The target was a DUF1652 domain-containing protein from Pseudomonas.

Target sequence: MFLSALELRNIIESSFLPKRCQCTLSPDLHMTVKVFGDHETDRVDLVVTGIDAASLNGCREINDLIAELRYDLANPPDSQSSRPRIRAH

Starting minibinder sequence: MSVREVLEEVIARDGDIDELERYMRRLMRENGFSSSQQYQLQHMFIMYYQRKQEAAARRRRRAAAQ

Backbone model:
Amino acid sequence: MFLSALELRNIIESSFLPKRCQCTLSPDLHMTVKVFGDHETDRVDLVVTGIDAASLNGCREINDLIAELRYDLANPPDSQSSRPRIRAH
Amino acid sequence: MSVREVLEEVIARDGDIDELERYMRRLMRENGFSSSQQYQLQHMFIMYYQRKQEAAARRRRRAAAQ
Repeated sequence: MFLSALELRNIIESSFLPKRCQCTLSPDLHMTVKVFGDHETDRVDLVVTGIDAASLNGCREINDLIAELRYDLANPPDSQSSRPRIRAH
Repeated sequence: MSVREVLEEVIARDGDIDELERYMRRLMRENGFSSSQQYQLQHMFIMYYQRKQEAAARRRRRAAAQ
């Protein structure tokens, strides 16, 4: 079952609490996730762009995305070309 | 069953996320959940499964370190 854009954003943003997370979705279904530093800071700890929201069509896909984002948050990537952002295949 | 009761039933089972999601969707159908109830349950389930995976990862790291 597909989630609405608002529902998807709510799930992703709540996954990083208490850290502030900003999830935006473009009309072409490209999603950007920005995770800020610890409480009461405006430092940005992670920005991932170009996420294909159309592929997030089940709990596994959403869970895998969140796990990848958490991994990247803990292990900042030097370049994202070597790791898929979306599990489309 | 209520949203919370379905969640508790689903998380009491062992299985991979796909198996648990299929069971969860069956219970949602059987109990006539609205779109709002389905979203609420899916949200809670995803949060639960993330914590489950983190706990399993921590256990693996400790075992490897010994």

Every structure and binding outcome described here was predicted by computation, and none was measured.

## Mutant 1: positions 17, 21 and 39

Changing the binder's isoleucine 17 to tyrosine, glutamate 21 to valine and tyrosine 39 to serine gave a far poorer predicted binder than the starting design, which remained the reference. On the binder's second helix, Ile17 had rested against target Cys59, Arg60 and Asn63, while Glu21 hydrogen-bonded to the Cys59 backbone. Tyr39, on the third helix, had covered target Glu7 and Ile11. Valine cannot make that hydrogen bond and serine offers little packing surface, but the mutant could not be placed reliably, so the cause stayed open.

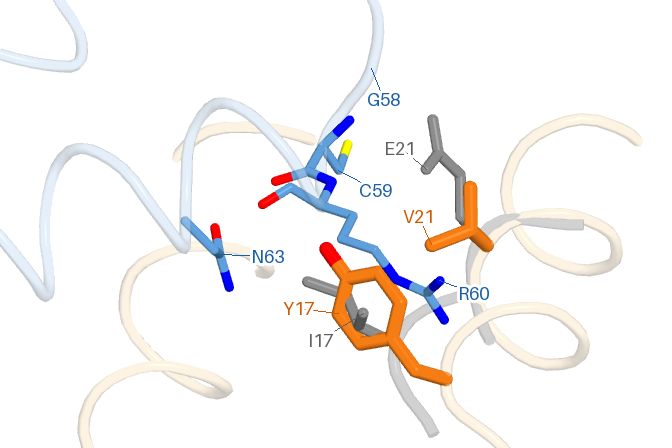
Isoleucine 17 to tyrosine and glutamate 21 to valine near target Cys59, Arg60 and Asn63, with old side chains gray, new ones orange and target residues blue. Throughout, dashed lines are the polar contacts of just the one model drawn; the text counts only contacts that most of the models share.

## Mutant 2: positions 18, 39 and 46

Aspartate 18 to isoleucine, tyrosine 39 to lysine and isoleucine 46 to valine together had a strongly negative predicted effect. No dependable complex emerged. The substitutions removed the charge that paired with target Arg60, took the ring off target Ile11, and shortened the third-helix side chain lying against target Ile11, Cys59 and Ile62. Their contributions could not be separated here.

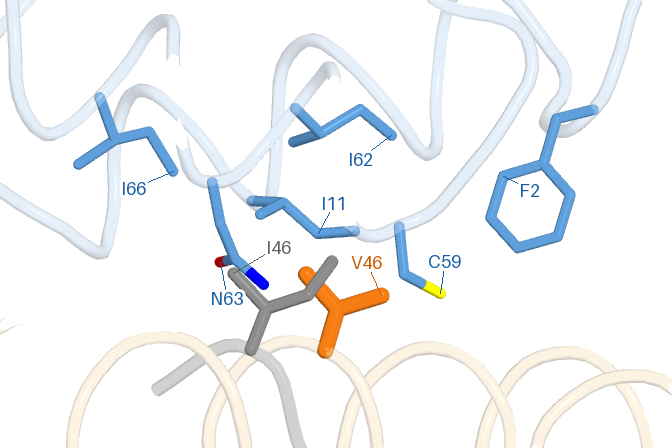
Isoleucine 46 to valine beside target Ile11, Cys59 and Ile62.

## Mutant 3: positions 18, 46 and 49

The combination of aspartate 18 to asparagine, isoleucine 46 to leucine and tyrosine 49 to phenylalanine was predicted to be very damaging. Asn18 still lay against target Arg60 but, being neutral, lost the salt bridge. Leu46 kept the isoleucine's partners and also reached target Asn63, which residue 49 only grazed with either ring. The lost charge pair was a plausible cause, although leucine's different branching may also have fitted less well.

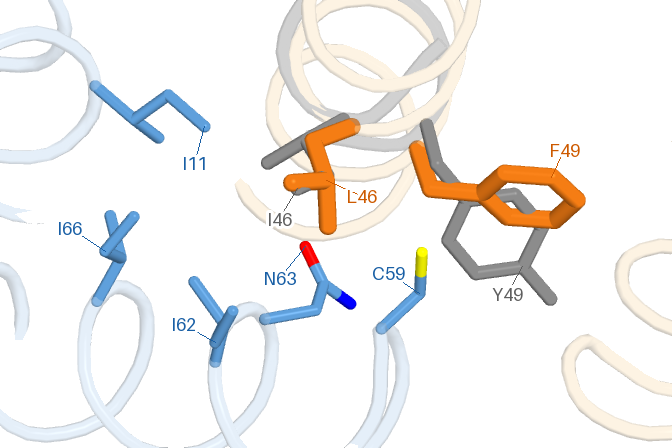
Isoleucine 46 to leucine and tyrosine 49 to phenylalanine near target Ile11, Cys59, Ile62 and Asn63.

## Mutant 4: positions 18, 39 and 47

With aspartate 18 changed to tyrosine, tyrosine 39 to asparagine and methionine 47 to asparagine, the design was a much poorer predicted binder. Its position on the target was uncertain. Again the salt bridge to target Arg60 was forfeited, and small amides replaced both the ring over target Ile11 and the methionine against target Ser15, probably leaving less nonpolar surface to bury.

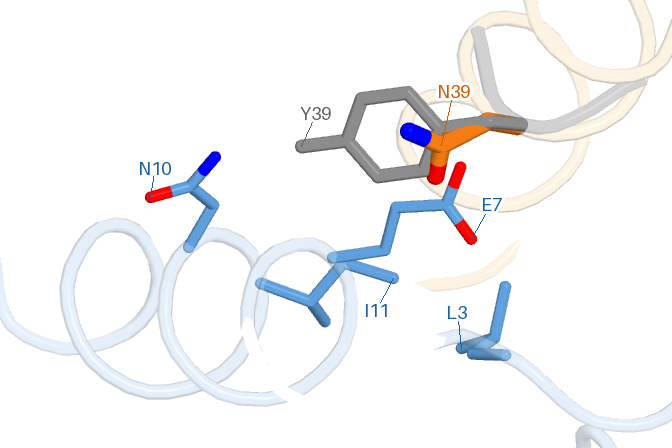
Tyrosine 39 to asparagine, laid onto the reference pose, near target Glu7 and Ile11.

## Mutant 5: positions 17, 39 and 45

The predicted effect of isoleucine 17 to methionine, tyrosine 39 to lysine and phenylalanine 45 to leucine was severely negative, with no trustworthy binding arrangement. Ile17 and Phe45 had both contacted target Cys59, and their replacements kept the hydrophobicity while changing the shape. Lysine might in principle have paired with target Glu7, but nothing suggested that this made up for the loss of Tyr39.

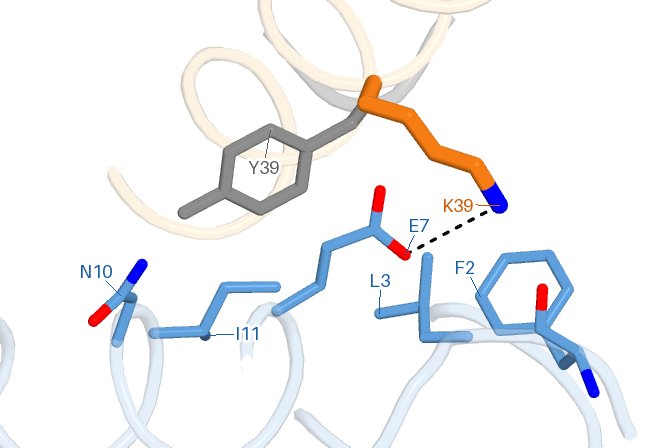
Tyrosine 39 to lysine near target Glu7, Asn10 and Ile11.

## Mutant 6: position 46

On its own, isoleucine 46 to tyrosine was predicted to be highly damaging. The isoleucine had nestled among target Ile11, Cys59 and Ile62, and the mutant no longer docked convincingly. A long, rigid ring with a hydroxyl at its tip was probably too much for this nonpolar space.

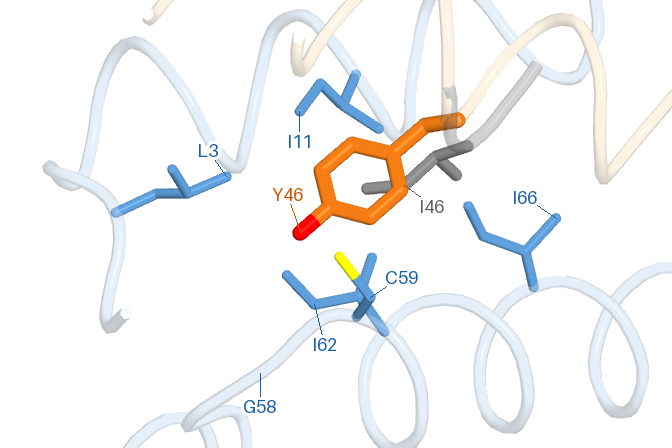
Isoleucine 46 to tyrosine among target Ile11, Cys59, Ile62 and Ile66.

## Mutant 7: positions 21, 43 and 54

Substituting glutamate 21 to tryptophan, histidine 43 to tryptophan and glutamate 54 to alanine produced a far poorer predicted binder, without a credible bound structure. All the original residues had made polar contacts with the target: Glu21 to the Cys59 backbone, His43 to Ser14, and Glu54 through a salt bridge to Arg70. Losing these, or accommodating the bulky indoles, could have explained the result.

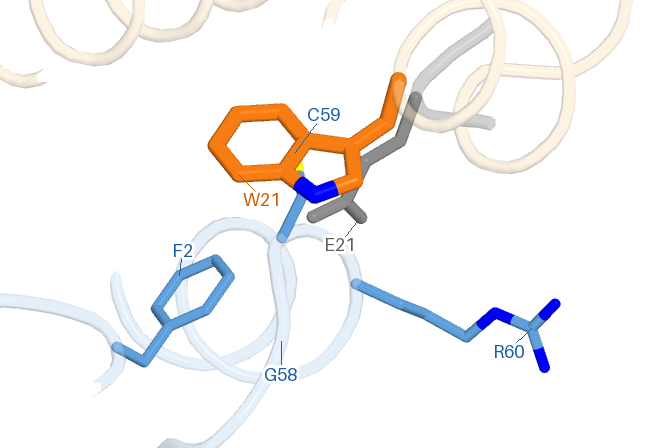
Glutamate 21 to tryptophan beside target Gly58, Cys59 and Arg60.

## Mutant 8: positions 25, 51 and 53

Arginine 25 to phenylalanine, arginine 51 to glutamate and glutamine 53 to arginine were jointly predicted to be advantageous, and this mutant became the reference. Residue 25 lost its contact with target Met1, and residue 51 had no consistent partner before or after. The visible gain was on the third helix, where Arg53 retained the glutamine's hydrogen bond to target Asn63, formed a salt bridge with Asp64 and lay against Ala67. Its length and charge seemed well suited to that surface, though this mutant alone could not assign the credit.

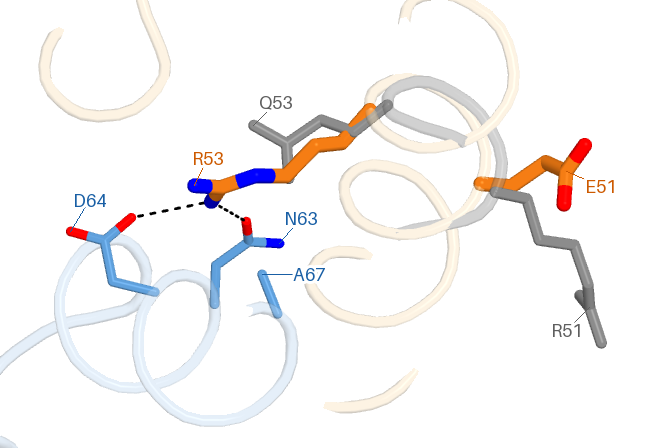
Glutamine 53 to arginine and arginine 51 to glutamate, with target Asn63, Asp64 and Ala67.

## Mutant 9: positions 17, 18 and 46

Isoleucine 17 to lysine, aspartate 18 to glutamate and isoleucine 46 to glutamate had a large negative predicted effect. The complex was too uncertain for its contacts to be read. Glu18 preserved the acid, but Lys17 would have brought a positive charge next to target Arg60, and Glu46 would have buried a carboxylate against target Ile11 and Ile62. Either could have been costly.

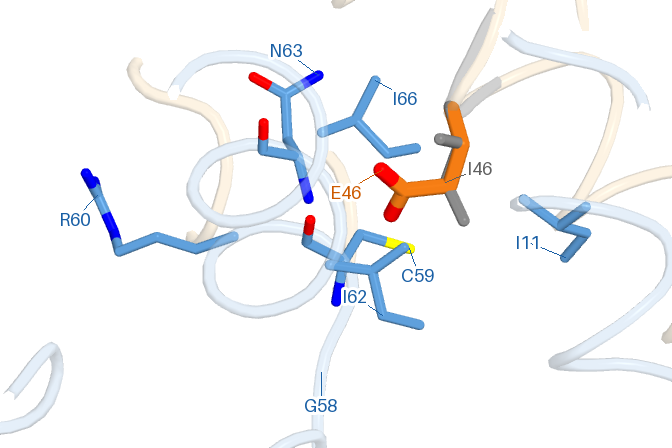
Isoleucine 46 to glutamate, laid onto the reference pose, among target Ile11, Cys59 and Ile62.

## Mutant 10: position 53

Changing arginine 53 to glutamine, the original residue, gave a poorer predicted binder. The glutamine only brushed target Asn63 and Asp64, and the hydrogen bond, salt bridge and Ala67 contact were gone. Because Phe25 and Glu51 were still present, this isolated a contribution from Arg53 and supported it as a source of the gain in mutant 8.

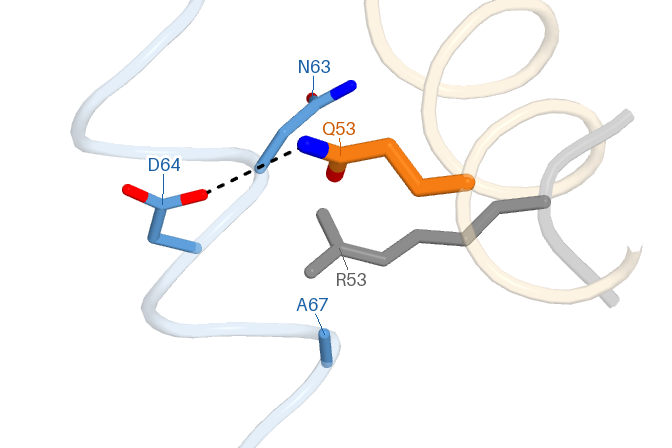
Arginine 53 to glutamine opposite target Asn63, Asp64 and Ala67.

## Mutant 11: position 43

The single substitution histidine 43 to aspartate was predicted to be severely damaging and left no reliable complex. The histidine had rested on target Ile11 while hydrogen-bonding to Ser14. Aspartate can accept a hydrogen bond too, but it is short and charged, and was probably a poor cover for the isoleucine.

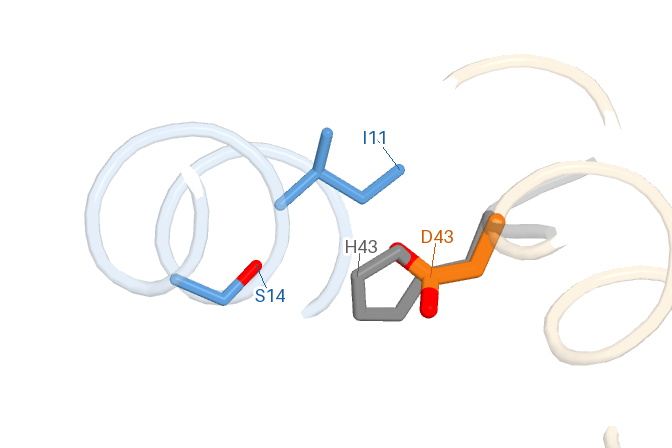
Histidine 43 to aspartate, laid onto the reference pose, beside target Ile11 and Ser14.

## Mutant 12: position 46

Isoleucine 46 to valine, now made alone, was predicted to be tolerated, with essentially no change, and the reference kept its isoleucine. Valine preserved the contacts with target Ile11, Cys59 and Ile62, presumably because it has the same branching close to the backbone. This suggested that mutant 2 had suffered mainly from its other substitutions, although it was built on an earlier reference.

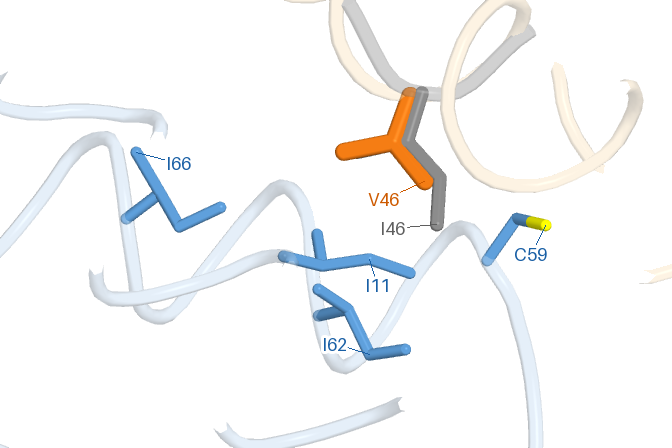
Isoleucine 46 to valine against target Ile11, Cys59, Ile62 and Ile66.

## Mutant 13: positions 21, 46 and 54

A mutant carrying glutamate 21 to arginine, isoleucine 46 to valine and glutamate 54 to methionine was a much poorer predicted binder. It found no well-defined place on the target. Since Val46 alone had been tolerated, suspicion fell on the glutamates. An arginine side chain cannot accept a hydrogen bond from the target's Cys59 backbone, and methionine cannot form a salt bridge with target Arg70. As in mutant 7, these positions changed together, so neither could be singled out.

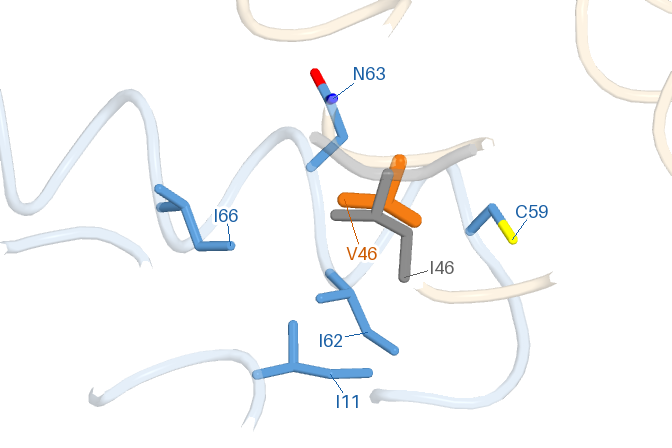
Isoleucine 46 to valine, laid onto the reference pose, near target Ile11, Cys59 and Ile62.

## Mutant 14: positions 39, 50 and 53

For tyrosine 39 to asparagine, glutamine 50 to histidine and arginine 53 to methionine, the predicted effect was strongly negative, and the docking was unreliable. In the reference, Gln50 hydrogen-bonded to the side chain and backbone of target Asn63 and leaned on Ile66. The histidine's role was hard to judge, because the mutant also gave up Tyr39 and the Arg53 salt bridge to target Asp64.

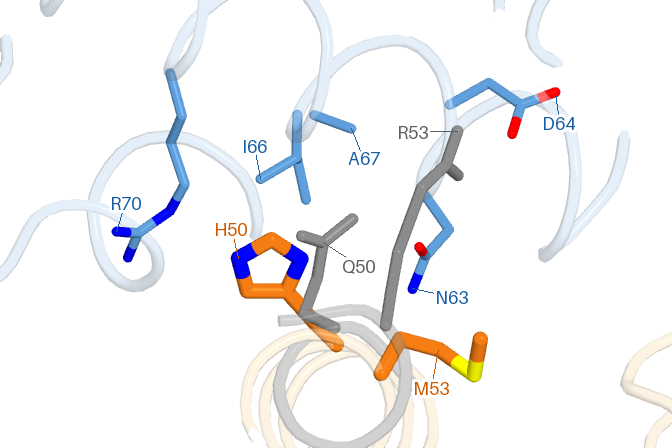
Glutamine 50 to histidine and arginine 53 to methionine near target Asn63, Asp64, Ile66 and Arg70.

## Mutant 15: position 42

Glutamine 42 to isoleucine yielded a better predicted binder, which took over as the reference. From the third helix, the glutamine had scarcely reached Phe2 and Leu3 in the target's N-terminal loop, whereas isoleucine packed against both. Matching these nonpolar residues with a nonpolar partner probably extended the buried surface, at no cost in hydrogen bonds to the target.

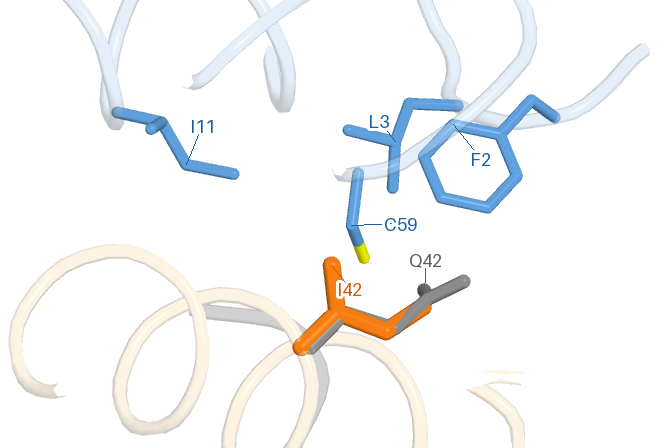
Glutamine 42 to isoleucine near target Phe2, Leu3, Ile11 and Cys59.

## Mutant 16: position 43

The predicted effect of histidine 43 to tyrosine was about neutral, and the histidine was retained. Tyrosine lost the hydrogen bond to target Ser14 but packed against both Ser14 and Ile11, and the binder's Met47 gained a contact with Ile11. The extra packing may have offset the lost bond. Taken with the aspartate result, this suggested that a ring over Ile11 mattered more than the hydrogen bond itself.

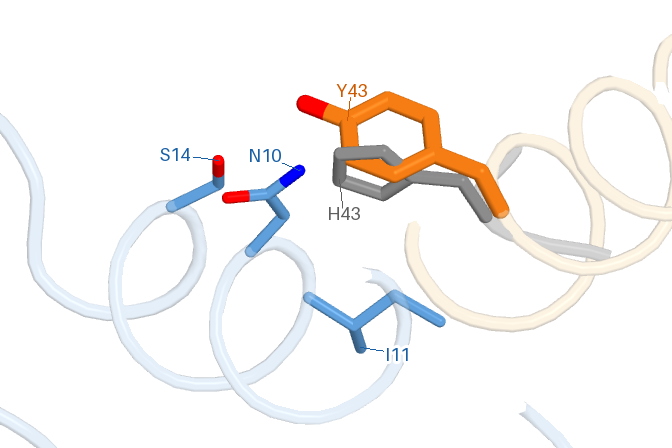
Histidine 43 to tyrosine beside target Asn10, Ile11 and Ser14.

## Mutant 17: positions 35, 49 and 50

Together, serine 35 to proline, tyrosine 49 to methionine and glutamine 50 to leucine were predicted to be advantageous, and all were carried forward. Leu50 gave up the glutamine's hydrogen bonds to target Asn63 and Arg70, kept its packing against Asn63 and Ile66, and added Ala67. Met49 touched Asn63 more lightly than the tyrosine had, and residue 35, at the start of the third helix, made no lasting target contact. Better nonpolar packing at position 50 was a plausible explanation, but proline can also favor the start of a helix, and none of these substitutions was tested alone.

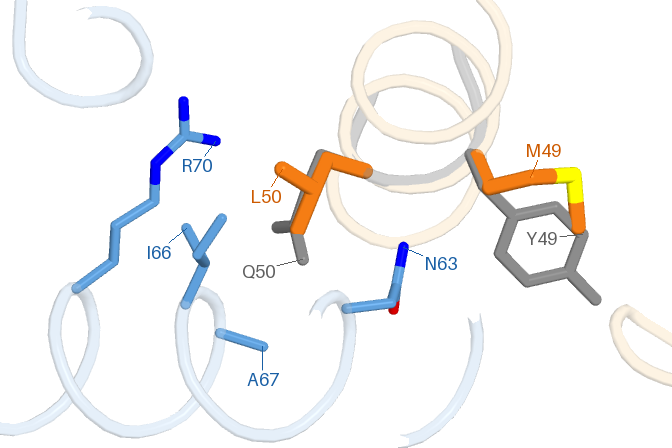
Glutamine 50 to leucine and tyrosine 49 to methionine against target Asn63, Ile66, Ala67 and Arg70.

## The overall best design

Mutant 17 was the best design, a far better predicted binder than the start, with a confidently modelled interface. It carried Phe25, Pro35, Ile42, Met49, Leu50, Glu51 and Arg53, and in this complex Phe25 also packed against target Phe2.

Final sequence: MSVREVLEEVIARDGDIDELERYMFRLMRENGFSPSQQYQLIHMFIMYMLEKREAAARRRRRAAAQ

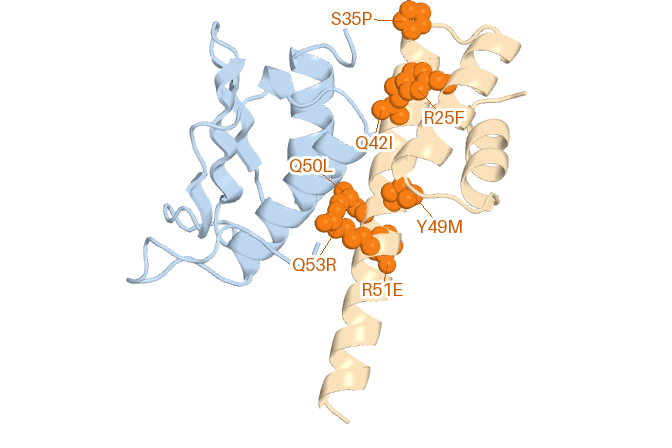
The whole final complex, with the target pale blue, the binder pale orange and side chains that differ from the start as orange spheres.

## What the target wants from a binder

The predictions favored a nonpolar center bordered by matched charges. Binder position 46 suited isoleucine or valine against target Ile11, Cys59 and Ile62. Position 43 suited histidine or tyrosine over target Ile11 and Ser14, and position 42 favored isoleucine against target Phe2 and Leu3. At position 53, arginine was preferred to glutamine opposite target Asp64. Leucine at 50, against target Ile66 and Ala67, looked useful on less direct evidence.

The predictions also favored keeping the binder's Asp18 and Glu54 opposite target Arg60 and Arg70, Glu21 at the Cys59 backbone, and the packing of Ile17, Tyr39, Phe45 and Met47. Every mutant that altered one of these was a far poorer predicted binder, though always with other substitutions present. The clearest things to avoid were a bulky ring at 46 and a short acid at 43, and probably also a buried charge at 46.